Scientist: The surface this binder covers combines an exposed phenylalanine on a loop, one face of a helix and a cluster of charged side chains. It belongs to a bacterial DUF3010 domain-containing protein.

The target sequence is: MNICGIELKANQTILAVQIDGEYKDLKTKKITLEDDEKQESIRSYCNDLLVFLTQNDIEQVYIKKRAKKGNFAGGAVTFKMESLIQLNPKCTVDLVSAQAMGSFERKNSIEYPEALNKYQEQAYLTILTSK

The starting minibinder, 85 residues long, is: DEAAKLRALRRLARRLRRYMRAGDRAGALRIAKRMAASGIKDPKYLRLINAFIAALESPSASEEELYEGYDAVRDIVDDLEEELQ

How do they meet?

Colleague: Mostly through the binder's fourth helix. Its E64 and Y67 lie against the target's helix around Q99, while its D71, D75, D78 and D79 form salt bridges among target K9, K64 and R66. Binder helices three and four flank target F72. Every structure and outcome here is computed, not measured.

Scientist: The start is our working design. Is G23E with E68H a neutral change as far as binding goes?

Colleague: Yes, it's predicted to be neutral, so neither is kept. In a binder loop, E23 forms a salt bridge with target R106, which glycine only grazed. On helix four, H68 keeps target F72 and adds R66 and A67. Binder D71 and D75 lose their bridges to target R66, and binder E63 leaves target Q99.

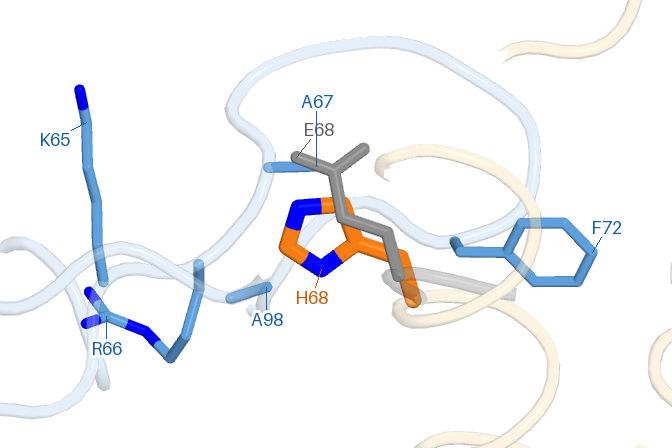
E68H beside target R66, A67 and F72, with the old side chain gray, the new one orange and target residues blue. Here and below, any dashes link polar atoms that lie close in one sampled model; only those that persist from model to model count as bonds in the text.

Scientist: Would G69A strengthen how the binder grips the target?

Colleague: No, the predicted grip weakens. The added methyl on helix four meets target F72, but binder F52, E65 and E68 all lose that ring. Glycine may leave room that the ring needs to settle among them.

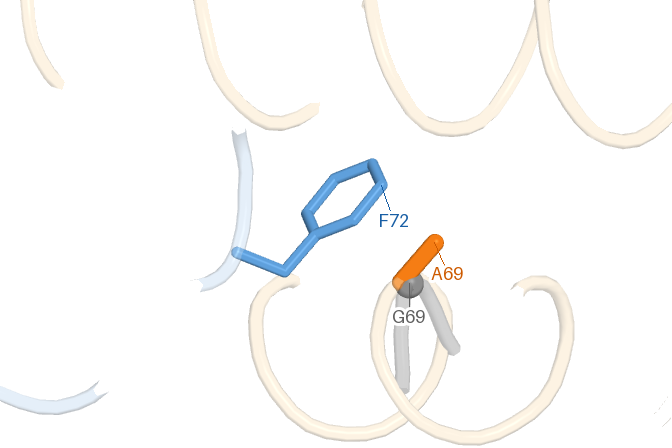
G69A beside target F72.

Scientist: Claim: the A72Y candidate is a better binder than the working design. Agree or disagree?

Colleague: Disagree; it's predicted to bind worse. Alanine on helix four only brushed target F72, whereas tyrosine rests against it and hydrogen bonds to the backbone of target A73. Yet binder F52 loses F72, and binder R17 loses its bridge to target E105. The extra bulk may shift the fit.

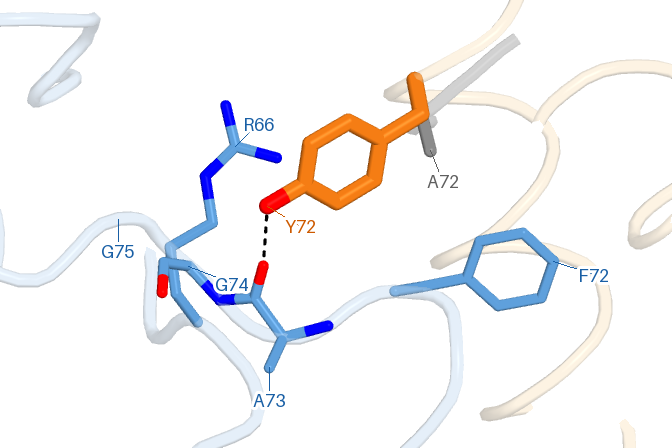
A72Y with target R66, F72 and A73.

Scientist: Tell me whether R17Q, R21K and E64G together affect binding.

Colleague: They don't appear to in the prediction. On helix one, Q17 gives up the salt bridge to target E105, while K21 settles against that residue. On helix four, G64 nearly loses target Q99. Binder E63 gains a bridge to target R106 and binder A72 meets target F72, which may compensate.

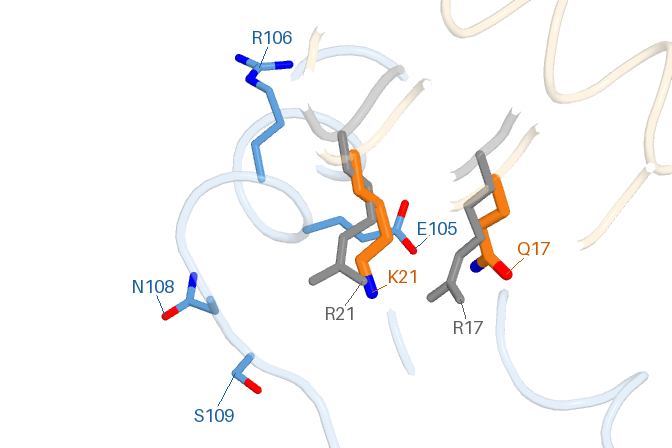
R21K and R17Q near target E105, R106, N108 and S109.

Scientist: Is L48N with R74L likely to strengthen binding?

Colleague: No, it's expected to weaken it. Position 48, on helix three, skims target N71 and F72 either way. On helix four, leucine cannot make arginine's hydrogen bond to target Q122. Binder D75 also loses target K9, and binder F52 loses target F72. The missing hydrogen bond is a plausible cause, but neither replacement is isolated.

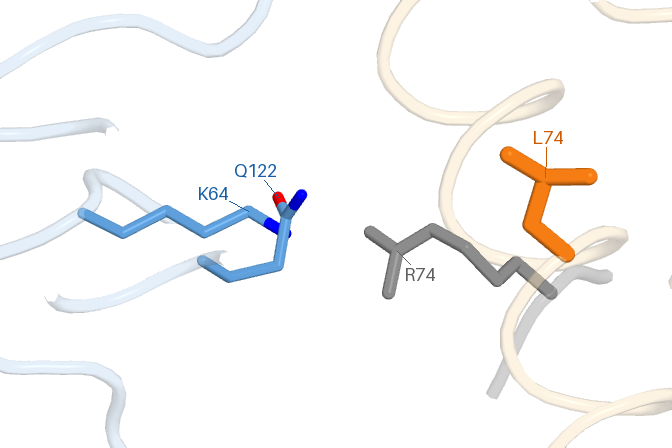
R74L with target K64 and Q122.

Scientist: Is E64W with D75V neutral for binding?

Colleague: No, it's predicted to be severely detrimental. Binder E64 lay against target Q99, and binder D75 bridged to target K9 and R66. This candidate cannot be placed reliably, so its contacts are unknown. Added bulk or lost charge on helix four could be responsible.

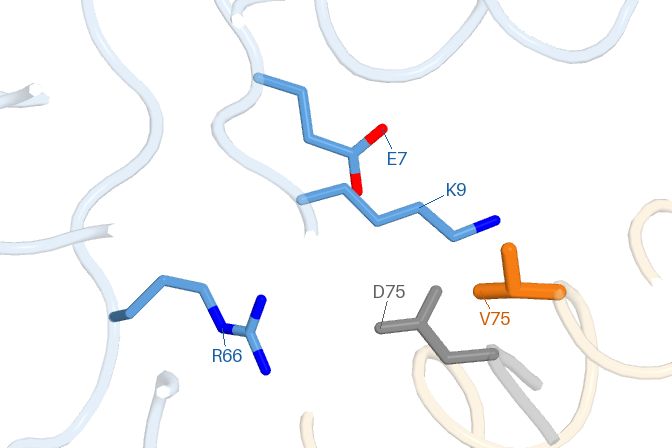
D75V with target E7, K9 and R66.

Scientist: Would E68Q tighten the binder's hold?

Colleague: Yes, it strengthens predicted binding and becomes the working design. Glutamine keeps target F72 and adds target A67, while binder E64 gains target A98. Binder D71 is no longer close to the like-charged target E7, though it and D75 lose their bridges to target R66. Histidine also reached A67, alongside G23E and without benefit, so the flexible neutral amide may fit this loop particularly well.

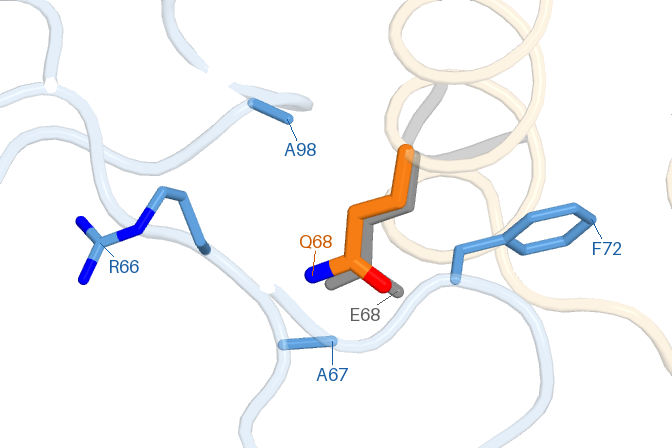
E68Q among target R66, A67, F72 and A98.

Scientist: Claim: adding A51V, E64Q and Y67W makes a better binder. Agree or disagree?

Colleague: Disagree; computed binding is far worse, with no dependable arrangement of the complex. On helix three, A51 touched target N71 and F72. Binder E64 hydrogen bonded to the backbone of target A98 and Q99, and binder Y67 covered those residues and G102. These close fits may tolerate little reshaping.

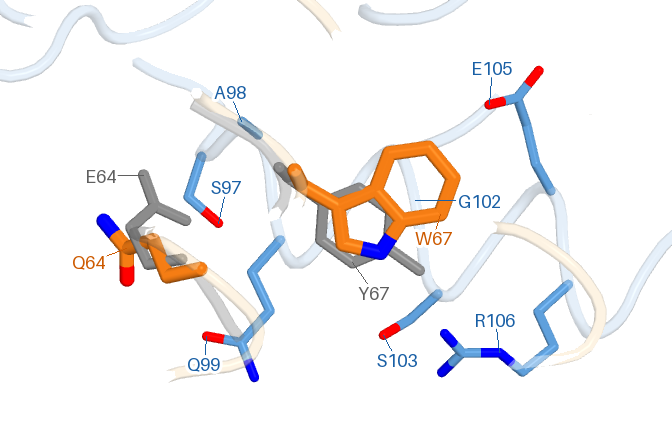
Y67W and E64Q with target S97, A98, Q99 and G102.

Scientist: Tell me whether E63L with D78E affects how the binder binds.

Colleague: It seems to: predicted binding improves, and both helix-four replacements are carried forward. L63 gives up glutamate's hydrogen bond to target Q99 but still lies against it. E78 keeps the salt bridge to target K9 with a longer side chain. Either nonpolar contact or easier reach could explain the gain.

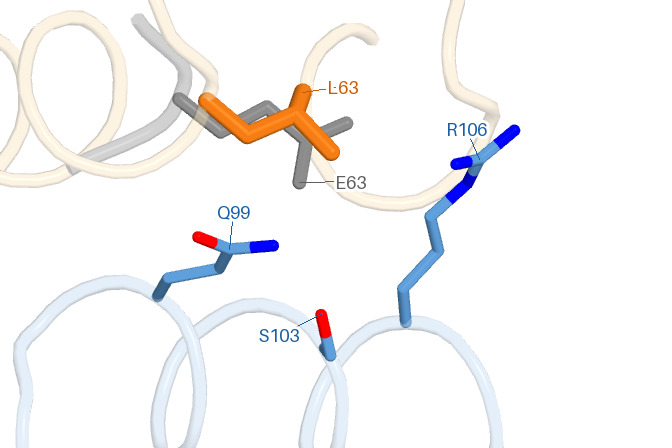
E63L near target Q99, S103 and R106.

Scientist: Are R10K, F52Q and D71G likely to strengthen binding?

Colleague: No, they probably weaken it, going by the prediction. K10 on helix one avoids arginine's close approach to the positive target K118. However, Q52 on helix three scarcely reaches target F72, binder Q68 loses that ring too, and G71 drops the bridge to target K64. A looser enclosure of F72 is one possible cause.

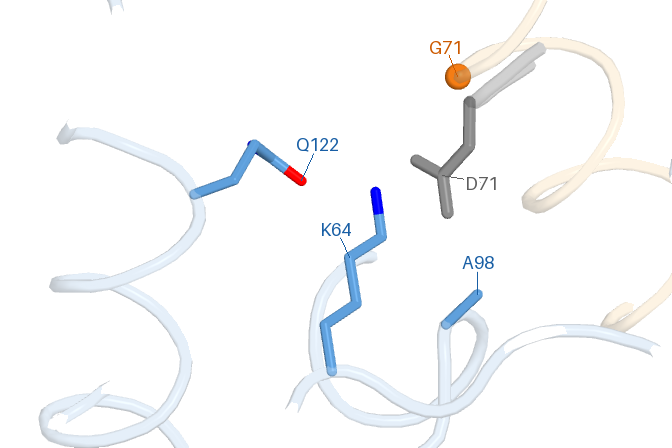
D71G with target K64, A98 and Q122.

Scientist: Is the combination of E64F, Y67R and R74I a neutral change?

Colleague: No, it's computed to be very detrimental, and no trustworthy placement emerges. The original helix-four residues supplied hydrogen bonds to target A98, Q99 and Q122, plus a ring over target G102. Changing them together plausibly removes too much support.

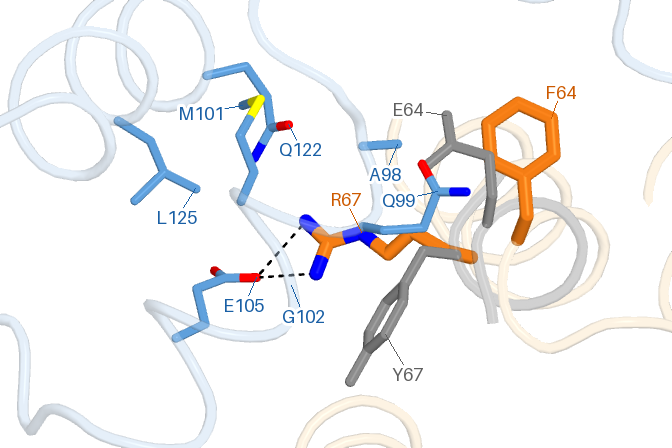
Y67R and E64F with target A98, Q99, G102 and Q122.

Scientist: Would D79N strengthen the grip?

Colleague: No, modelled binding stays roughly where it was, and D79 remains. The neutral amide, late in helix four, loses the salt bridge to target K9 and hardly reaches it. That bridge seems dispensable, perhaps because binder E78 pairs with the same lysine.

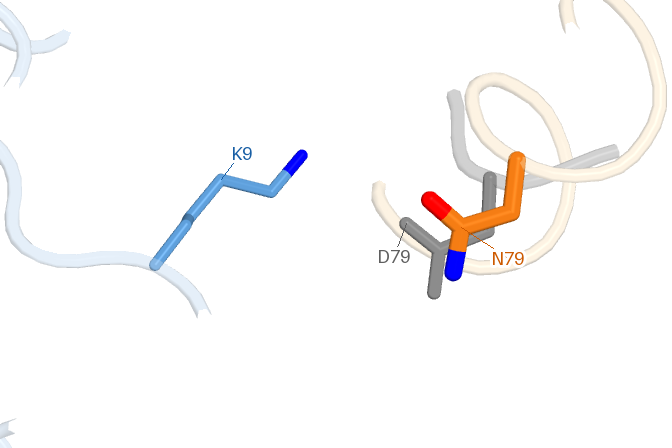
D79N beside target K9.

Scientist: Claim: the candidate with Y67L and D71P binds better than the working design. Agree or disagree?

Colleague: Disagree; it's predicted to bind far worse and has no reliable docked position. The tyrosine over target A98, Q99 and G102 is gone, as is the acid paired with target K64. Proline also lacks the backbone amide hydrogen that a helix needs, so it may distort helix four.

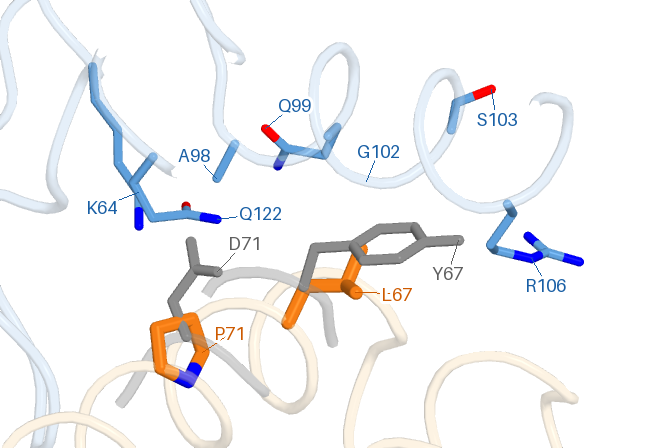
Y67L and D71P with target K64, A98, Q99 and G102.

Scientist: Tell me whether Y67K, R74Q and D75N affect binding.

Colleague: They seem to: predicted binding weakens sharply. Binder K67 keeps target A98 and G102 and hydrogen bonds to Q122, but loses Q99 and brings positive charge near target K64. Binder Q74 loses arginine's hold on Q122. Binder N75 escapes repulsion from target E7 and touches K9, and binder L48 gains target F72, but these gains apparently cannot cover the losses.

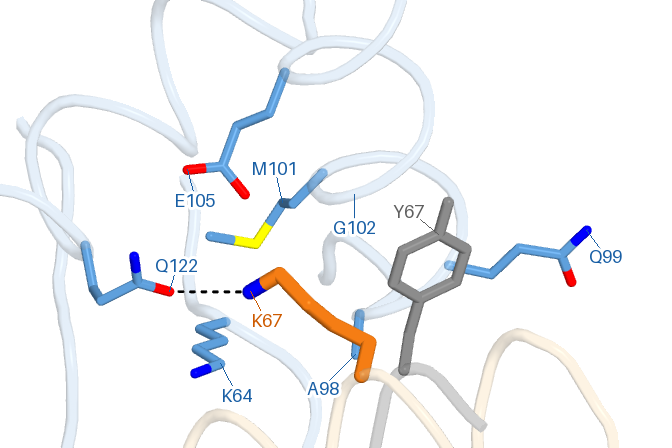
Y67K among target K64, A98, G102 and Q122.

Scientist: Are A3R, A55V and E65L likely to strengthen binding?

Colleague: Yes, that's the prediction, and all three enter the working design. Position 3 on helix one has no lasting target contact either way. V55 on helix three reaches target F72, which alanine did not, and L65 on helix four replaces an acid against that ring. Binder L48 gains the ring as F52 loses it. A more hydrophobic pocket is the likely benefit, though no single replacement can take the credit.

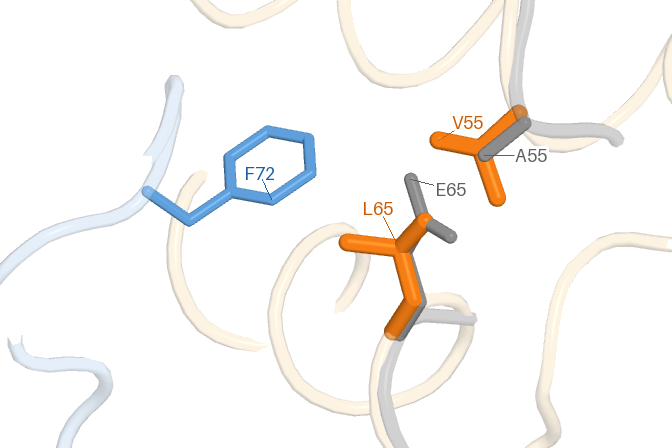
E65L and A55V around target F72.

Scientist: Are K44D, S58D and D71G together neutral for binding?

Colleague: Yes, neutral as modelled, so they aren't kept. Position 44 on helix three and position 58 in a loop stay clear of the target. G71 again loses the bridge to target K64. That suggests the bridge is expendable here, and points toward F52Q or R10K in the earlier D71G candidate, although the surrounding sequence differs.

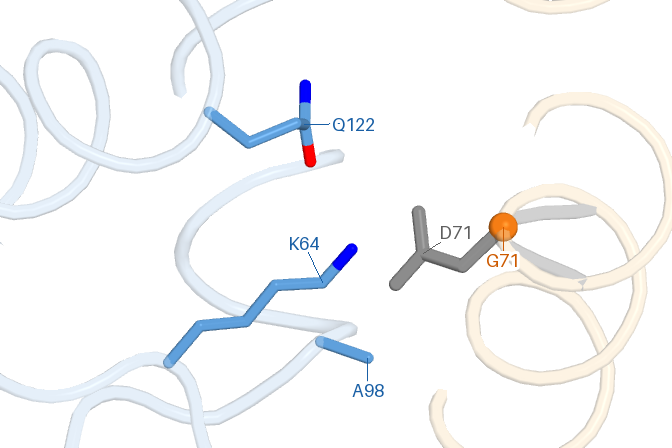
D71G near target K64, A98 and Q122.

Scientist: Would A22Y, G69V and D75E strengthen the hold on the target?

Colleague: No, they greatly weaken the predicted grip. Position 22 on helix one only grazes target R106 either way. Binder E75 reaches target K9 and bridges to R66, but stays near the negative E7. Binder V69 presses on target F72, while binder A51 loses both N71 and F72. As with G69A, filling that space may displace the target's loop.

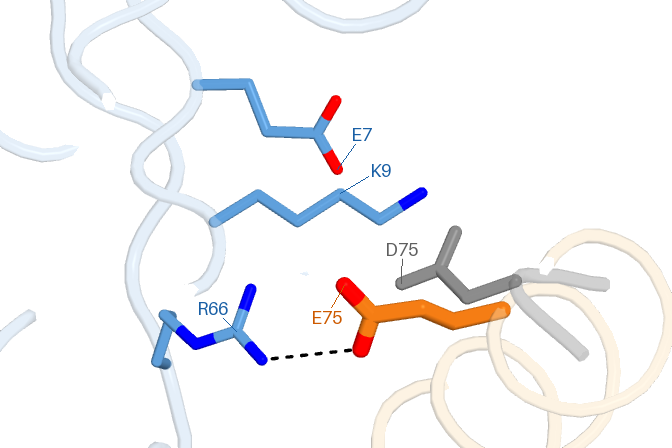
D75E among target E7, K9 and R66.

Scientist: Claim: M20I, L48H and R74H give a better binder. Agree or disagree?

Colleague: Disagree; expected binding is worse. Position 20 on helix one remains at the fringe of target R106. Binder H48 loses leucine's close contact with target F72, and the shorter H74 loses arginine's hydrogen bond to target Q122. Positions 48 and 74 again change together, so their effects can't be separated.

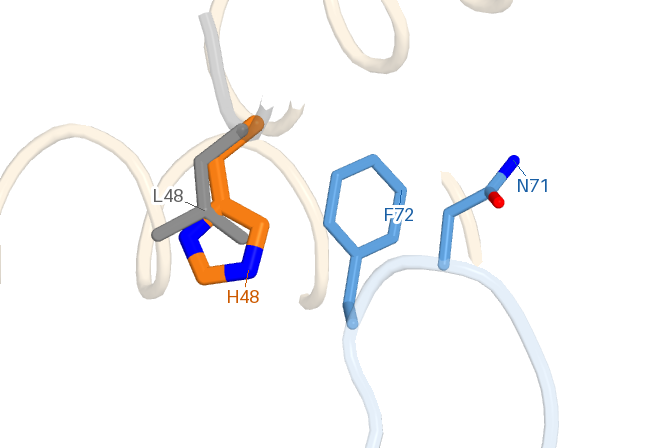
L48H beside target N71 and F72.

Scientist: Tell me whether Y19H with Y45K affects binding.

Colleague: It doesn't appear to in the computed complex, and the working design stands. These positions, on helices one and three, make no sustained contact with the target before or after replacement.

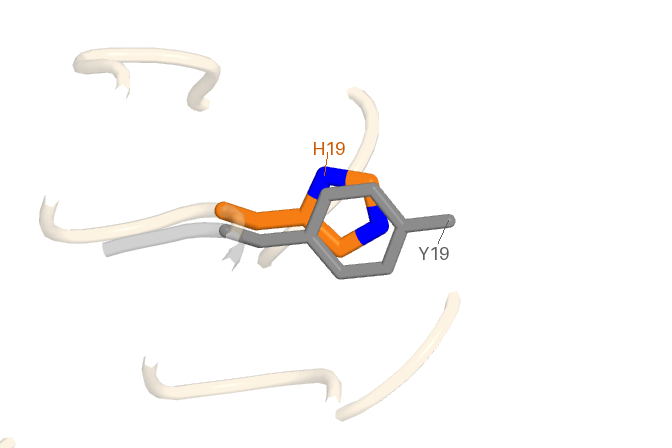
Y19H, with no target residue close enough to be drawn.

Scientist: Which design comes out best overall?

Colleague: The one carrying A3R, A55V, E63L, E65L, E68Q and D78E. It is predicted to bind far better than the start, with a confidently modelled interface.

Its sequence is: DERAKLRALRRLARRLRRYMRAGDRAGALRIAKRMAASGIKDPKYLRLINAFIAVLESPSASLELLYQGYDAVRDIVEDLEEELQ

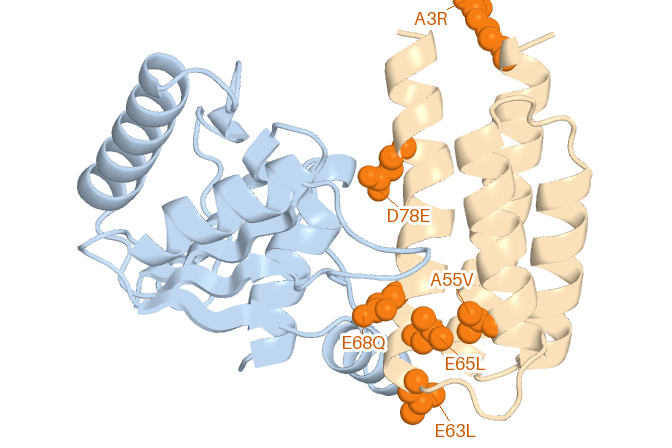
The whole final complex, with the target pale blue, the binder pale orange and side chains that differ from the start as orange spheres.

Scientist: So what does this target want from a binder?

Colleague: The predictions favor a largely nonpolar pocket for target F72, lined by binder L48, A51, V55, L65 and A72, with neutral Q68 also reaching target A67. The pocket seems to need room, so keep glycine at binder position 69 and avoid tyrosine at 72.

Against the target's helix, they favor binder L63 beside target Q99, binder E64 accepting backbone hydrogen bonds from A98 and Q99, and binder Y67 covering those residues and G102. Every candidate replacing Y67 fares far worse, and every one replacing binder R74, the partner of target Q122, loses ground, though all carry other replacements too.

At the charged patch, they favor an acid such as binder E78 facing target K9, while the bridges from binder D71 and D79 look individually expendable. They argue for caution with proline inside helix four, large aromatics at binder position 64, and polar replacements at binder positions 48 and 52, beside target F72.